The target is a PTS EIIA type-2 domain-containing protein from Bacillaceae.

Target sequence: MDHLLFDASFVYLNQSIHTKKELLTALGTLMEASRCATSGYTQALLEREKDHPTGIPFQPTGVAIPHSNEAFIVKSKISLVTLRRPIYYEQMGTTNVFIPVSIIFLLGIKNDHAARKTVLTLLEKIQDHHFLSTIRSFSSPYEASRYLNKHVQNL

Starting minibinder: MSIEYLKVEEVIKLLESDGGAKLLSKGKDSSIYEYTEDGKVYFVQIFKNPNGEKYVVIVEVFIAN

A model of the two together, with the target as the first chain:
């Protein structure tokens, strides 16, 4: 079986995180502490999101797809966070347009063909409101990770 | 200027004008392109909501050889 990009230990559901900085710091720190990313990843992630916002106004909720330079990545993981209350992200491709986001996919992806296919599939899926509604319905990180590996990685 | 700094309408014009972009996927209300610039590779998605408003998703995925 190939590497699982959606690991239950990187899934955090119904969280009460109040700011984008707090969220990205927690996720970046997890990637570093688990040795999936090298030192400096969290700072690079924060700086990239500031310079290139990743908020996307999908339905039923906005989605963010934070990511950083793949050079920091040792082992590819895609983290999922769902939020009890949305936080505001600047919308990608705009200036000073802020949208409420309650689903975050942190793309911790190393450069290879399998990862490329998974990202493409994820981009196709997140525009589907049924997919997003299903993601929001999970209360178990294990169920969420199994669903994502099956429907995004075809495993 | 890098595609990452462009606004939605500028991204659309860039993708339409001339062939730095390769269409990867096309749906009813969306298209996904692979775009290469300065040794960087991006997936660029253009999608339209039911109201006709257009949005962009830009993800840096690989550094080109």

Every structure and binding effect described here was computed rather than measured.

The first mutant had glutamate in place of Gln45, a binder strand residue that hydrogen-bonded to the backbone of the target's Leu123. Predicted affinity held about level, and the starting design stayed. The glutamate bonded to the target's Gln127 instead, perhaps an even trade.

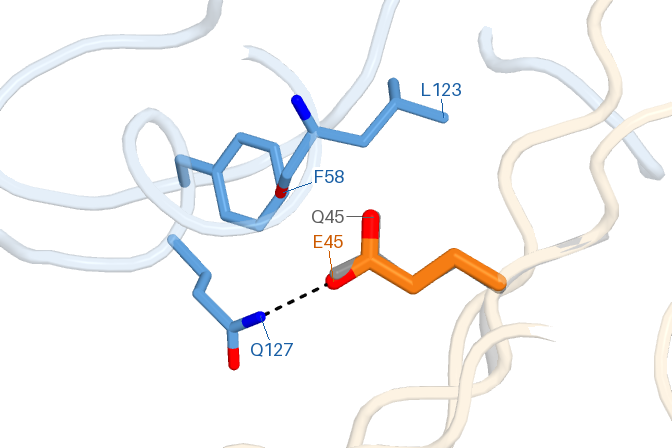
Glutamate in place of Gln45 near the target's Phe58, Leu123 and Gln127, with the old side chain gray, the new one orange and target residues blue. The close-ups each come from a single predicted structure, whose polar contacts are dashed; the description keeps to bonds found in a majority of the models.

Next came arginine in place of Ser25, which hydrogen-bonded to the target's Glu124, and glutamate in place of Phe43, which lay against the target's helical Arg116, Val119, Leu120 and Leu123. The pair was predicted to impair binding severely, and no reliable complex emerged. Burying a charge on that greasy patch was probably costly, though the arginine may have contributed.

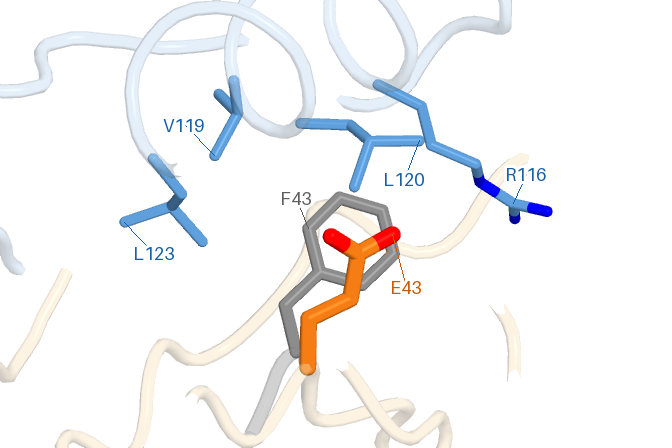
Glutamate in place of Phe43, overlaid on the earlier pose beside the target's Arg116, Val119, Leu120 and Leu123.

Another mutant took alanine in place of Val57, lysine in place of Glu60 and leucine in place of Phe62. On the target, the valine had touched Ile56 and Met92, the glutamate had bonded to Arg48 and His67, and the phenylalanine had met Asn111 and Arg116. Predicted affinity fell steeply. The binder's placement became uncertain, possibly through lost packing or repulsion between the lysine and the target's Arg48.

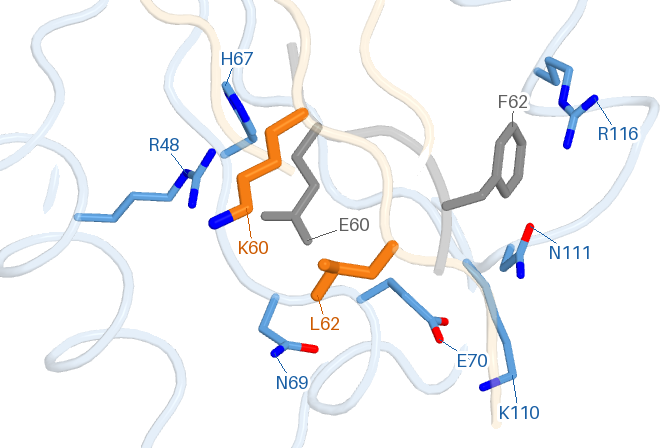
Leucine in place of Phe62 and lysine in place of Glu60, overlaid on the earlier pose near the target's Arg48, His67, Asn111 and Arg116.

Aspartate in place of Glu4 was then paired with tyrosine in place of Glu34. The glutamates had formed salt bridges with the target's Arg48 and Arg116 respectively, and Glu4 also touched its His52. This was predicted to impair binding. In an altered pose, the aspartate found no steady partner and the tyrosine lay on the target's Leu120 and Leu123, apparently too little to repay the lost charge pairs.

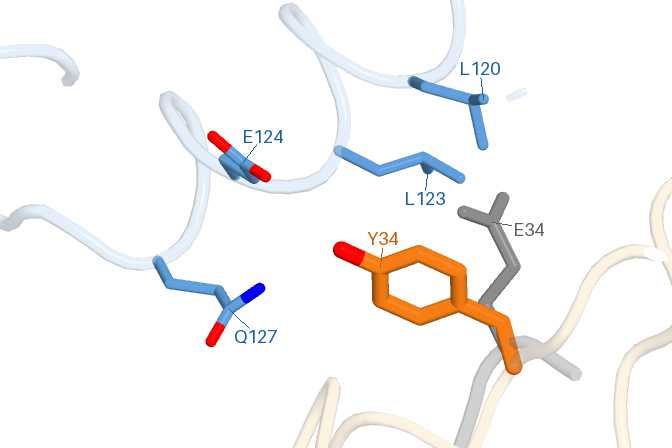
Tyrosine in place of Glu34 near the target's Leu120 and Leu123, with the old binder overlaid on the new pose.

Three strand replacements followed: arginine in place of Phe43, leucine in place of Gln45 and proline in place of Glu60. The old residues had covered the target's Leu120 patch, bonded to its Leu123 backbone and paired with its Arg48, respectively. Predicted affinity dropped sharply, and the model gave no trustworthy pose. A charge at binder position 43 was again a suspect, though not tested alone.

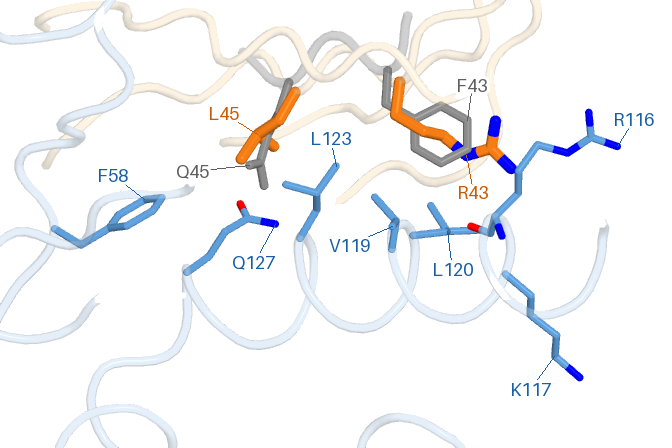
Arginine in place of Phe43 and leucine in place of Gln45, near the target's Phe58, Arg116, Leu120 and Leu123.

Then came tyrosine in place of Phe47, a strand residue resting on Ile56 and Phe58 in a target loop. This was predicted to improve binding, and the mutant became the best design so far. The ring kept the target's Phe58 and reached its Gln127, while the binder's Tyr55 gained contact with Phe58 and a hydrogen bond to the target's Pro57 backbone. A ring with a polar tip may suit this border between oily and polar surface.

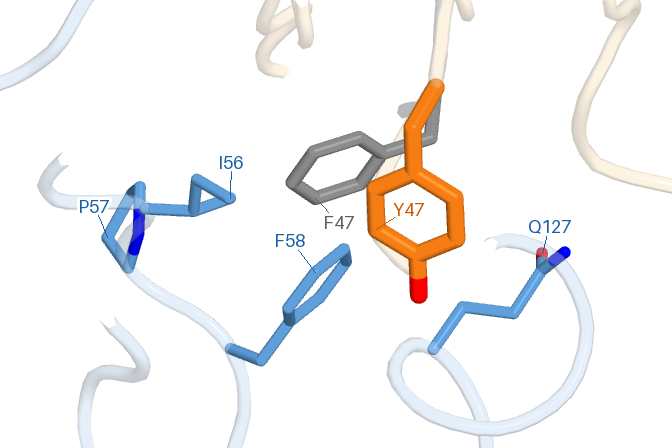
Tyrosine in place of Phe47 among the target's Ile56, Pro57, Phe58 and Gln127.

From there, a mutant took phenylalanine in place of Tyr5, phenylalanine in place of Tyr47 and valine in place of Ile58. These had touched the target's His52, its Phe58 and Gln127, and its Met92, respectively. Predicted affinity fell a long way. Phe5 kept its contact, but Phe47 lost the target's Gln127, Val58 only grazed Met92, and the binder's Tyr55 hydrogen bond and Glu60 salt bridge disappeared. Several small losses probably added up.

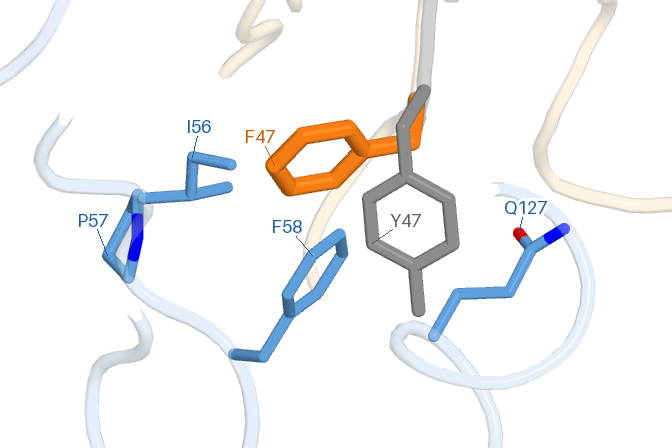
Phenylalanine in place of Tyr47 beside the target's Ile56, Pro57, Phe58 and Gln127.

Alanine in place of Val8 altered a binder helix residue whose backbone hydrogen-bonded to that of the target's Gly93. The replacement was predicted to impair binding. That bond survived, so it did not explain the result; valine's bulk may have helped seat this segment.

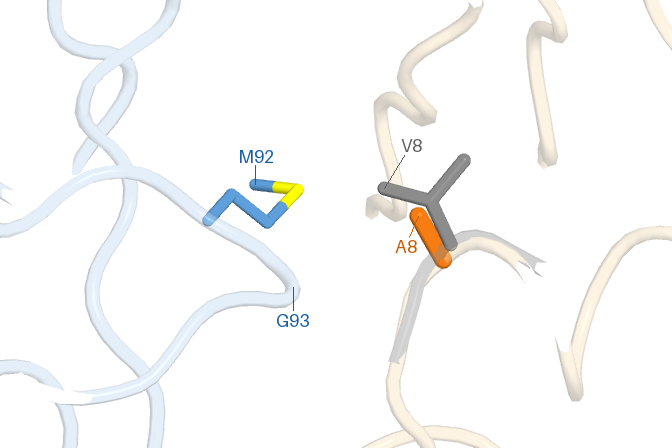
Alanine in place of Val8 beside the target's Met92 and Gly93.

The next mutant had leucine in place of Lys7, a loop residue that brushed the target's Gly93 and Thr95, and methionine in place of Gln45, still bonded to the target's Leu123 backbone. Predicted affinity rose, making this the best design so far. The leucine settled on the target's Thr94 and the methionine on its Phe58, although the binder's Tyr55 gave up its recent gains. Added nonpolar contact at either site could have been responsible.

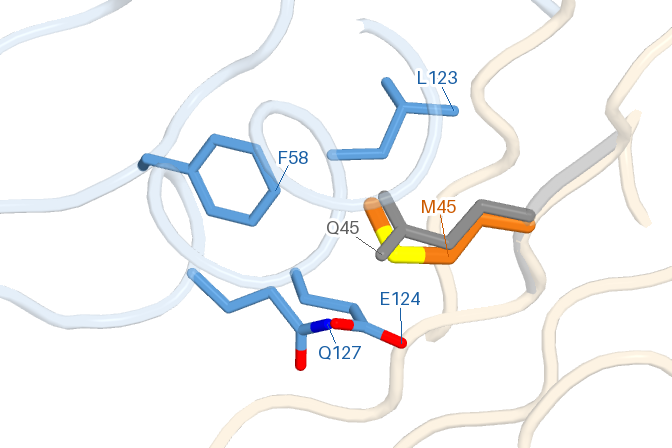
Methionine in place of Gln45 near the target's Phe58, Leu123 and Gln127.

Methionine in place of Phe62 changed a binder loop residue lying against the target's Glu70, Asn111 and Arg116. Predicted affinity barely moved, and the replacement was not kept. The methionine retained the latter two partners, suggesting that a ring was unnecessary here.

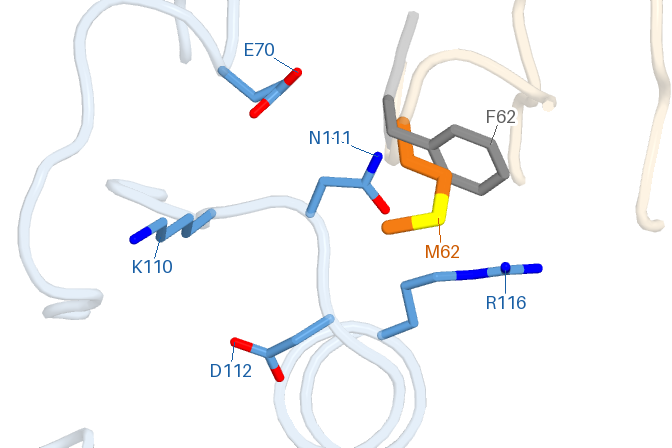
Methionine in place of Phe62 near the target's Glu70, Asn111 and Arg116.

Isoleucine in place of Phe43 came with leucine in place of Val59. The ring had covered the target's Leu120 patch, and the valine had met its His67, Leu107 and Leu123. Together they were predicted to impair binding greatly. The isoleucine scarcely reached the helix, the leucine exchanged the target's His67 for Ile65, and the binder's Ile32 came off Leu120. Shape, as well as greasiness, seemed to matter.

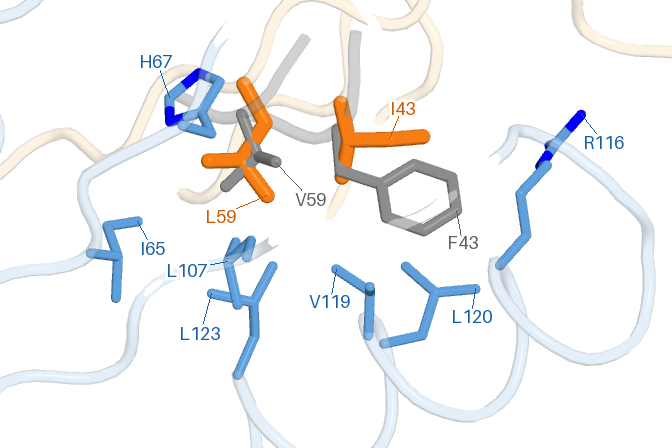
Leucine in place of Val59 and isoleucine in place of Phe43, near the target's Ile65, His67, Leu107, Leu120 and Leu123.

Tyrosine in place of Met45 and phenylalanine in place of Val57 put rings where the binder had touched the target's Phe58 and Ile56, respectively. There was a large fall in predicted affinity, with no dependable pose. One or both rings may have been too bulky for the space.

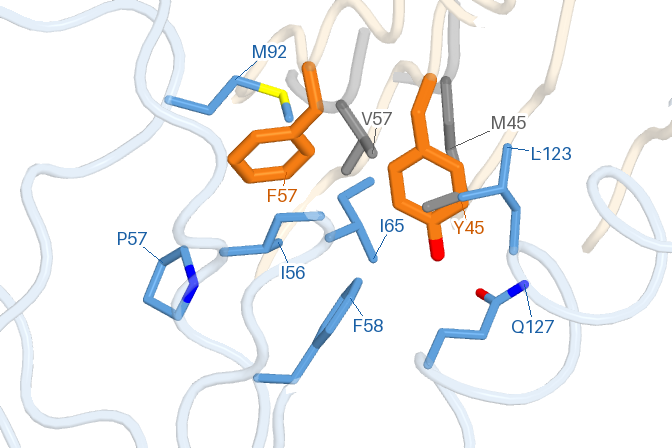
Phenylalanine in place of Val57 and tyrosine in place of Met45, near the target's Ile56, Phe58 and Leu123.

A further mutant combined glutamine in place of Glu37, proline in place of Glu60 and methionine in place of Phe62. Glu37 had no steady partner, Glu60 bonded to the target's Arg48 and His67, and Phe62 lay on its Glu70, Asn111 and Arg116. The combination was predicted to improve binding and became the best design so far. Gln37 remained free and Met62 made only light contact, but Pro60 rested on the target's His67, the binder's Val61 backbone bonded to Asn111, and Met45 moved onto the target's Leu123. Proline may have stiffened the strand's end helpfully, though its effect was not isolated. Evidently the Glu60 salt bridge was dispensable here.

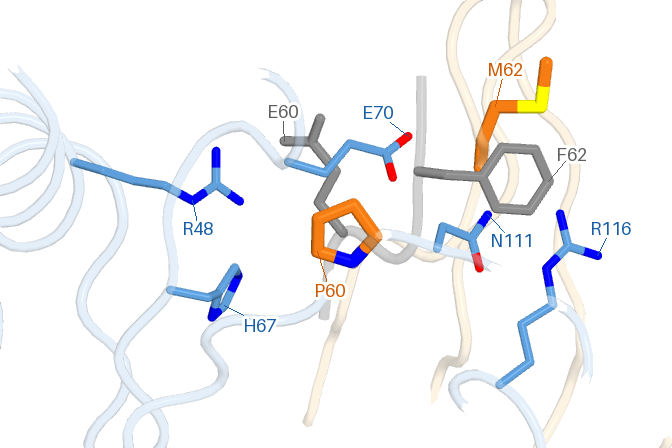
Methionine in place of Phe62 and proline in place of Glu60, near the target's Arg48, His67, Asn111 and Arg116.

Onto this went aspartate in place of Tyr5, leucine in place of Met45 and valine in place of Ile63. The old residues had touched the target's His52, its Leu123 and, faintly, its Glu70 and Asn111. Predicted affinity was essentially unchanged, so none was adopted. The aspartate hydrogen-bonded to His52, the leucine met the target's Gln127 and the valine stayed peripheral; gains and losses plausibly cancelled.

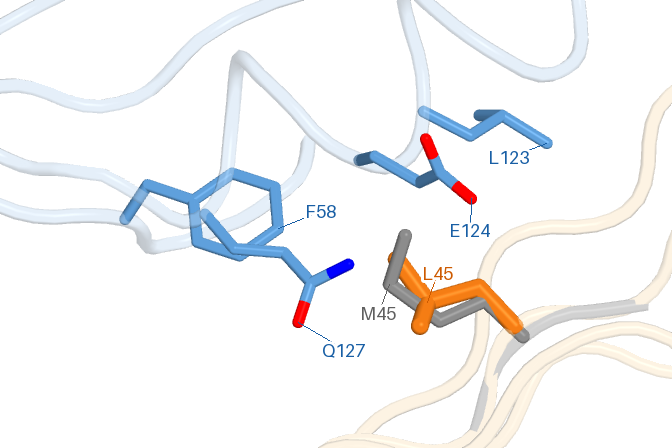
Leucine in place of Met45 near the target's Phe58, Leu123 and Gln127.

Valine in place of Ile63 was also tried alone, at that loop position skimming the target's Glu70 and Asn111. It was predicted to leave binding much the same and was set aside. The valine just reached the target's Arg116, and the binder's Val61 lost its bond to Asn111. This edge position seemed to contribute little.

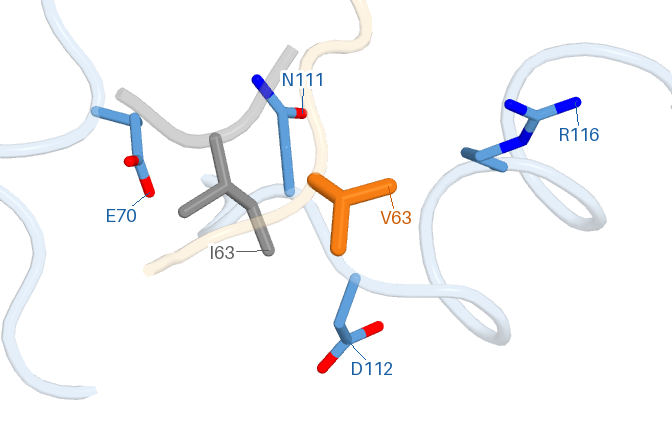
Valine in place of Ile63 near the target's Glu70, Asn111 and Arg116.

Then came glutamate in place of Leu6, threonine in place of Ser30 and alanine in place of Val56. Leu6 and Val56 had lightly touched the target's Gly93 loop, while Ser30 hydrogen-bonded to its Gln127. Predicted affinity fell heavily. The threonine kept that bond and the other two made only faint contacts, but the binder's Leu7 left the target's Thr94 and Val8 lost its backbone bond to Gly93. The old hydrophobic residues may have braced that part of the binder.

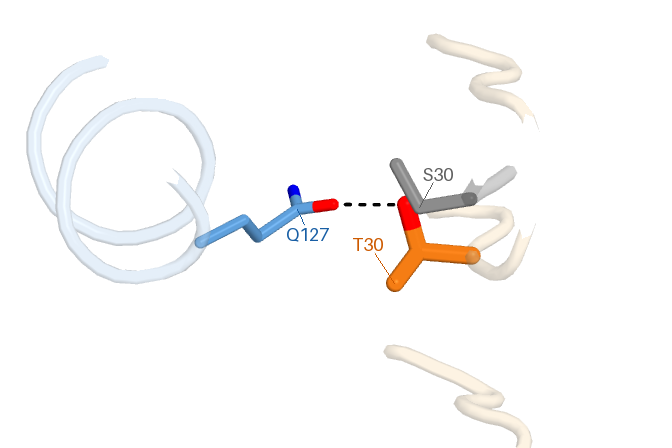
Threonine in place of Ser30 beside the target's Gln127.

Asparagine in place of Val8 was paired with glutamine in place of Val56. The first valine had its backbone bond to the target's Gly93, and the second grazed its Met92 and Gly93. The mutant was predicted to impair binding. Both amides lay on Gly93 and the backbone bond held, but the binder's Ile58 lost Met92 and Val61 lost its bond to the target's Asn111. Polar side chains may have supported this region less well than valines.

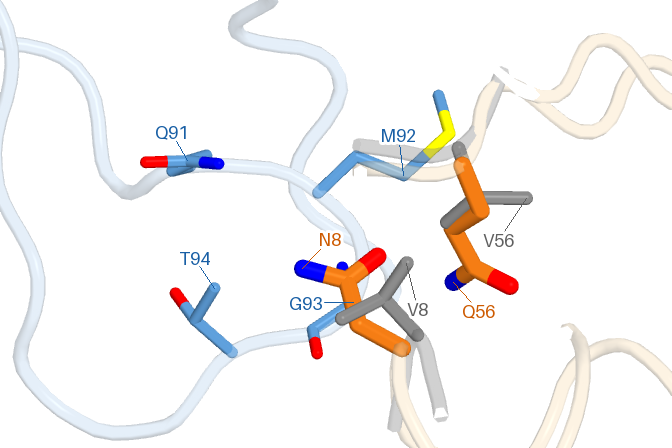
Asparagine in place of Val8 and glutamine in place of Val56, near the target's Met92, Gly93 and Thr94.

Another mutant carried arginine in place of Glu4, isoleucine in place of Leu7 and lysine in place of Tyr47. On the target, these had engaged Arg48 and His52, Thr94, and Phe58 and Gln127, respectively. Predicted affinity fell markedly. The lysine kept the tyrosine's partners, but the isoleucine lost Thr94 and the arginine sat close to the target's Arg48. Repulsion where there had been a salt bridge was a likely contributor.

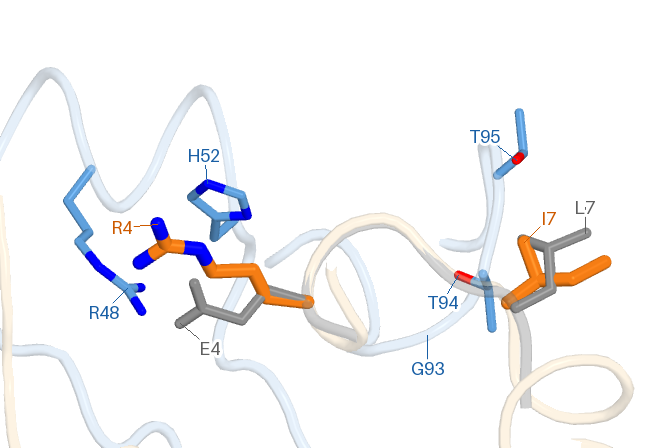
Arginine in place of Glu4 and isoleucine in place of Leu7, near the target's Arg48, His52 and Thr94.

The best design overall carried Leu7, Gln37, Met45, Tyr47, Pro60 and Met62. Its modelled interface was confident, and its predicted affinity was far above that of the starting design.

Final minibinder: MSIEYLLVEEVIKLLESDGGAKLLSKGKDSSIYEYTQDGKVYFVMIYKNPNGEKYVVIVPVMIAN

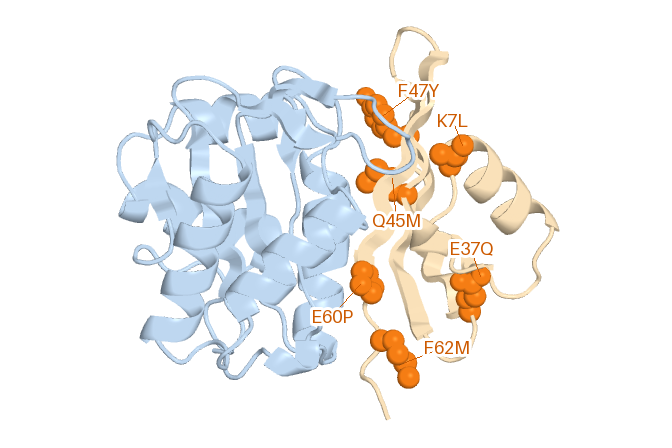
The final complex, with the target pale blue, the binder pale orange and side chains that differ from the start as orange spheres.

The predictions favored a well-fitted hydrophobic sheet against the target's Val119, Leu120 and Leu123, with the binder's Phe43 at its center and Leu24, Ile32, Met45 and Val59 around it. Near the target's Ile56 and Phe58, they favored tyrosine at binder position 47, the clearest single gain, alongside Tyr55 and a compact Val57. The target's loop from Met92 to Thr94 was best met by the binder's nonpolar Leu7, Val8 and Ile58, with a backbone bond to Gly93.

At the rim, the favored design kept its acidic Glu4 opposite the target's Arg48, small hydrogen-bonding serines at 25 and 30 facing the target's Glu124 and Gln127, and Pro60 on the target's His67. Binder positions 62 and 63 tolerated modest changes. Although most of the evidence came from combined replacements, the predictions argued against a charged or smaller residue at binder position 43, positive charge near the target's Arg48, rings at both 45 and 57, and trimming the binder's nonpolar side chains beside the target's Gly93 loop or making them polar.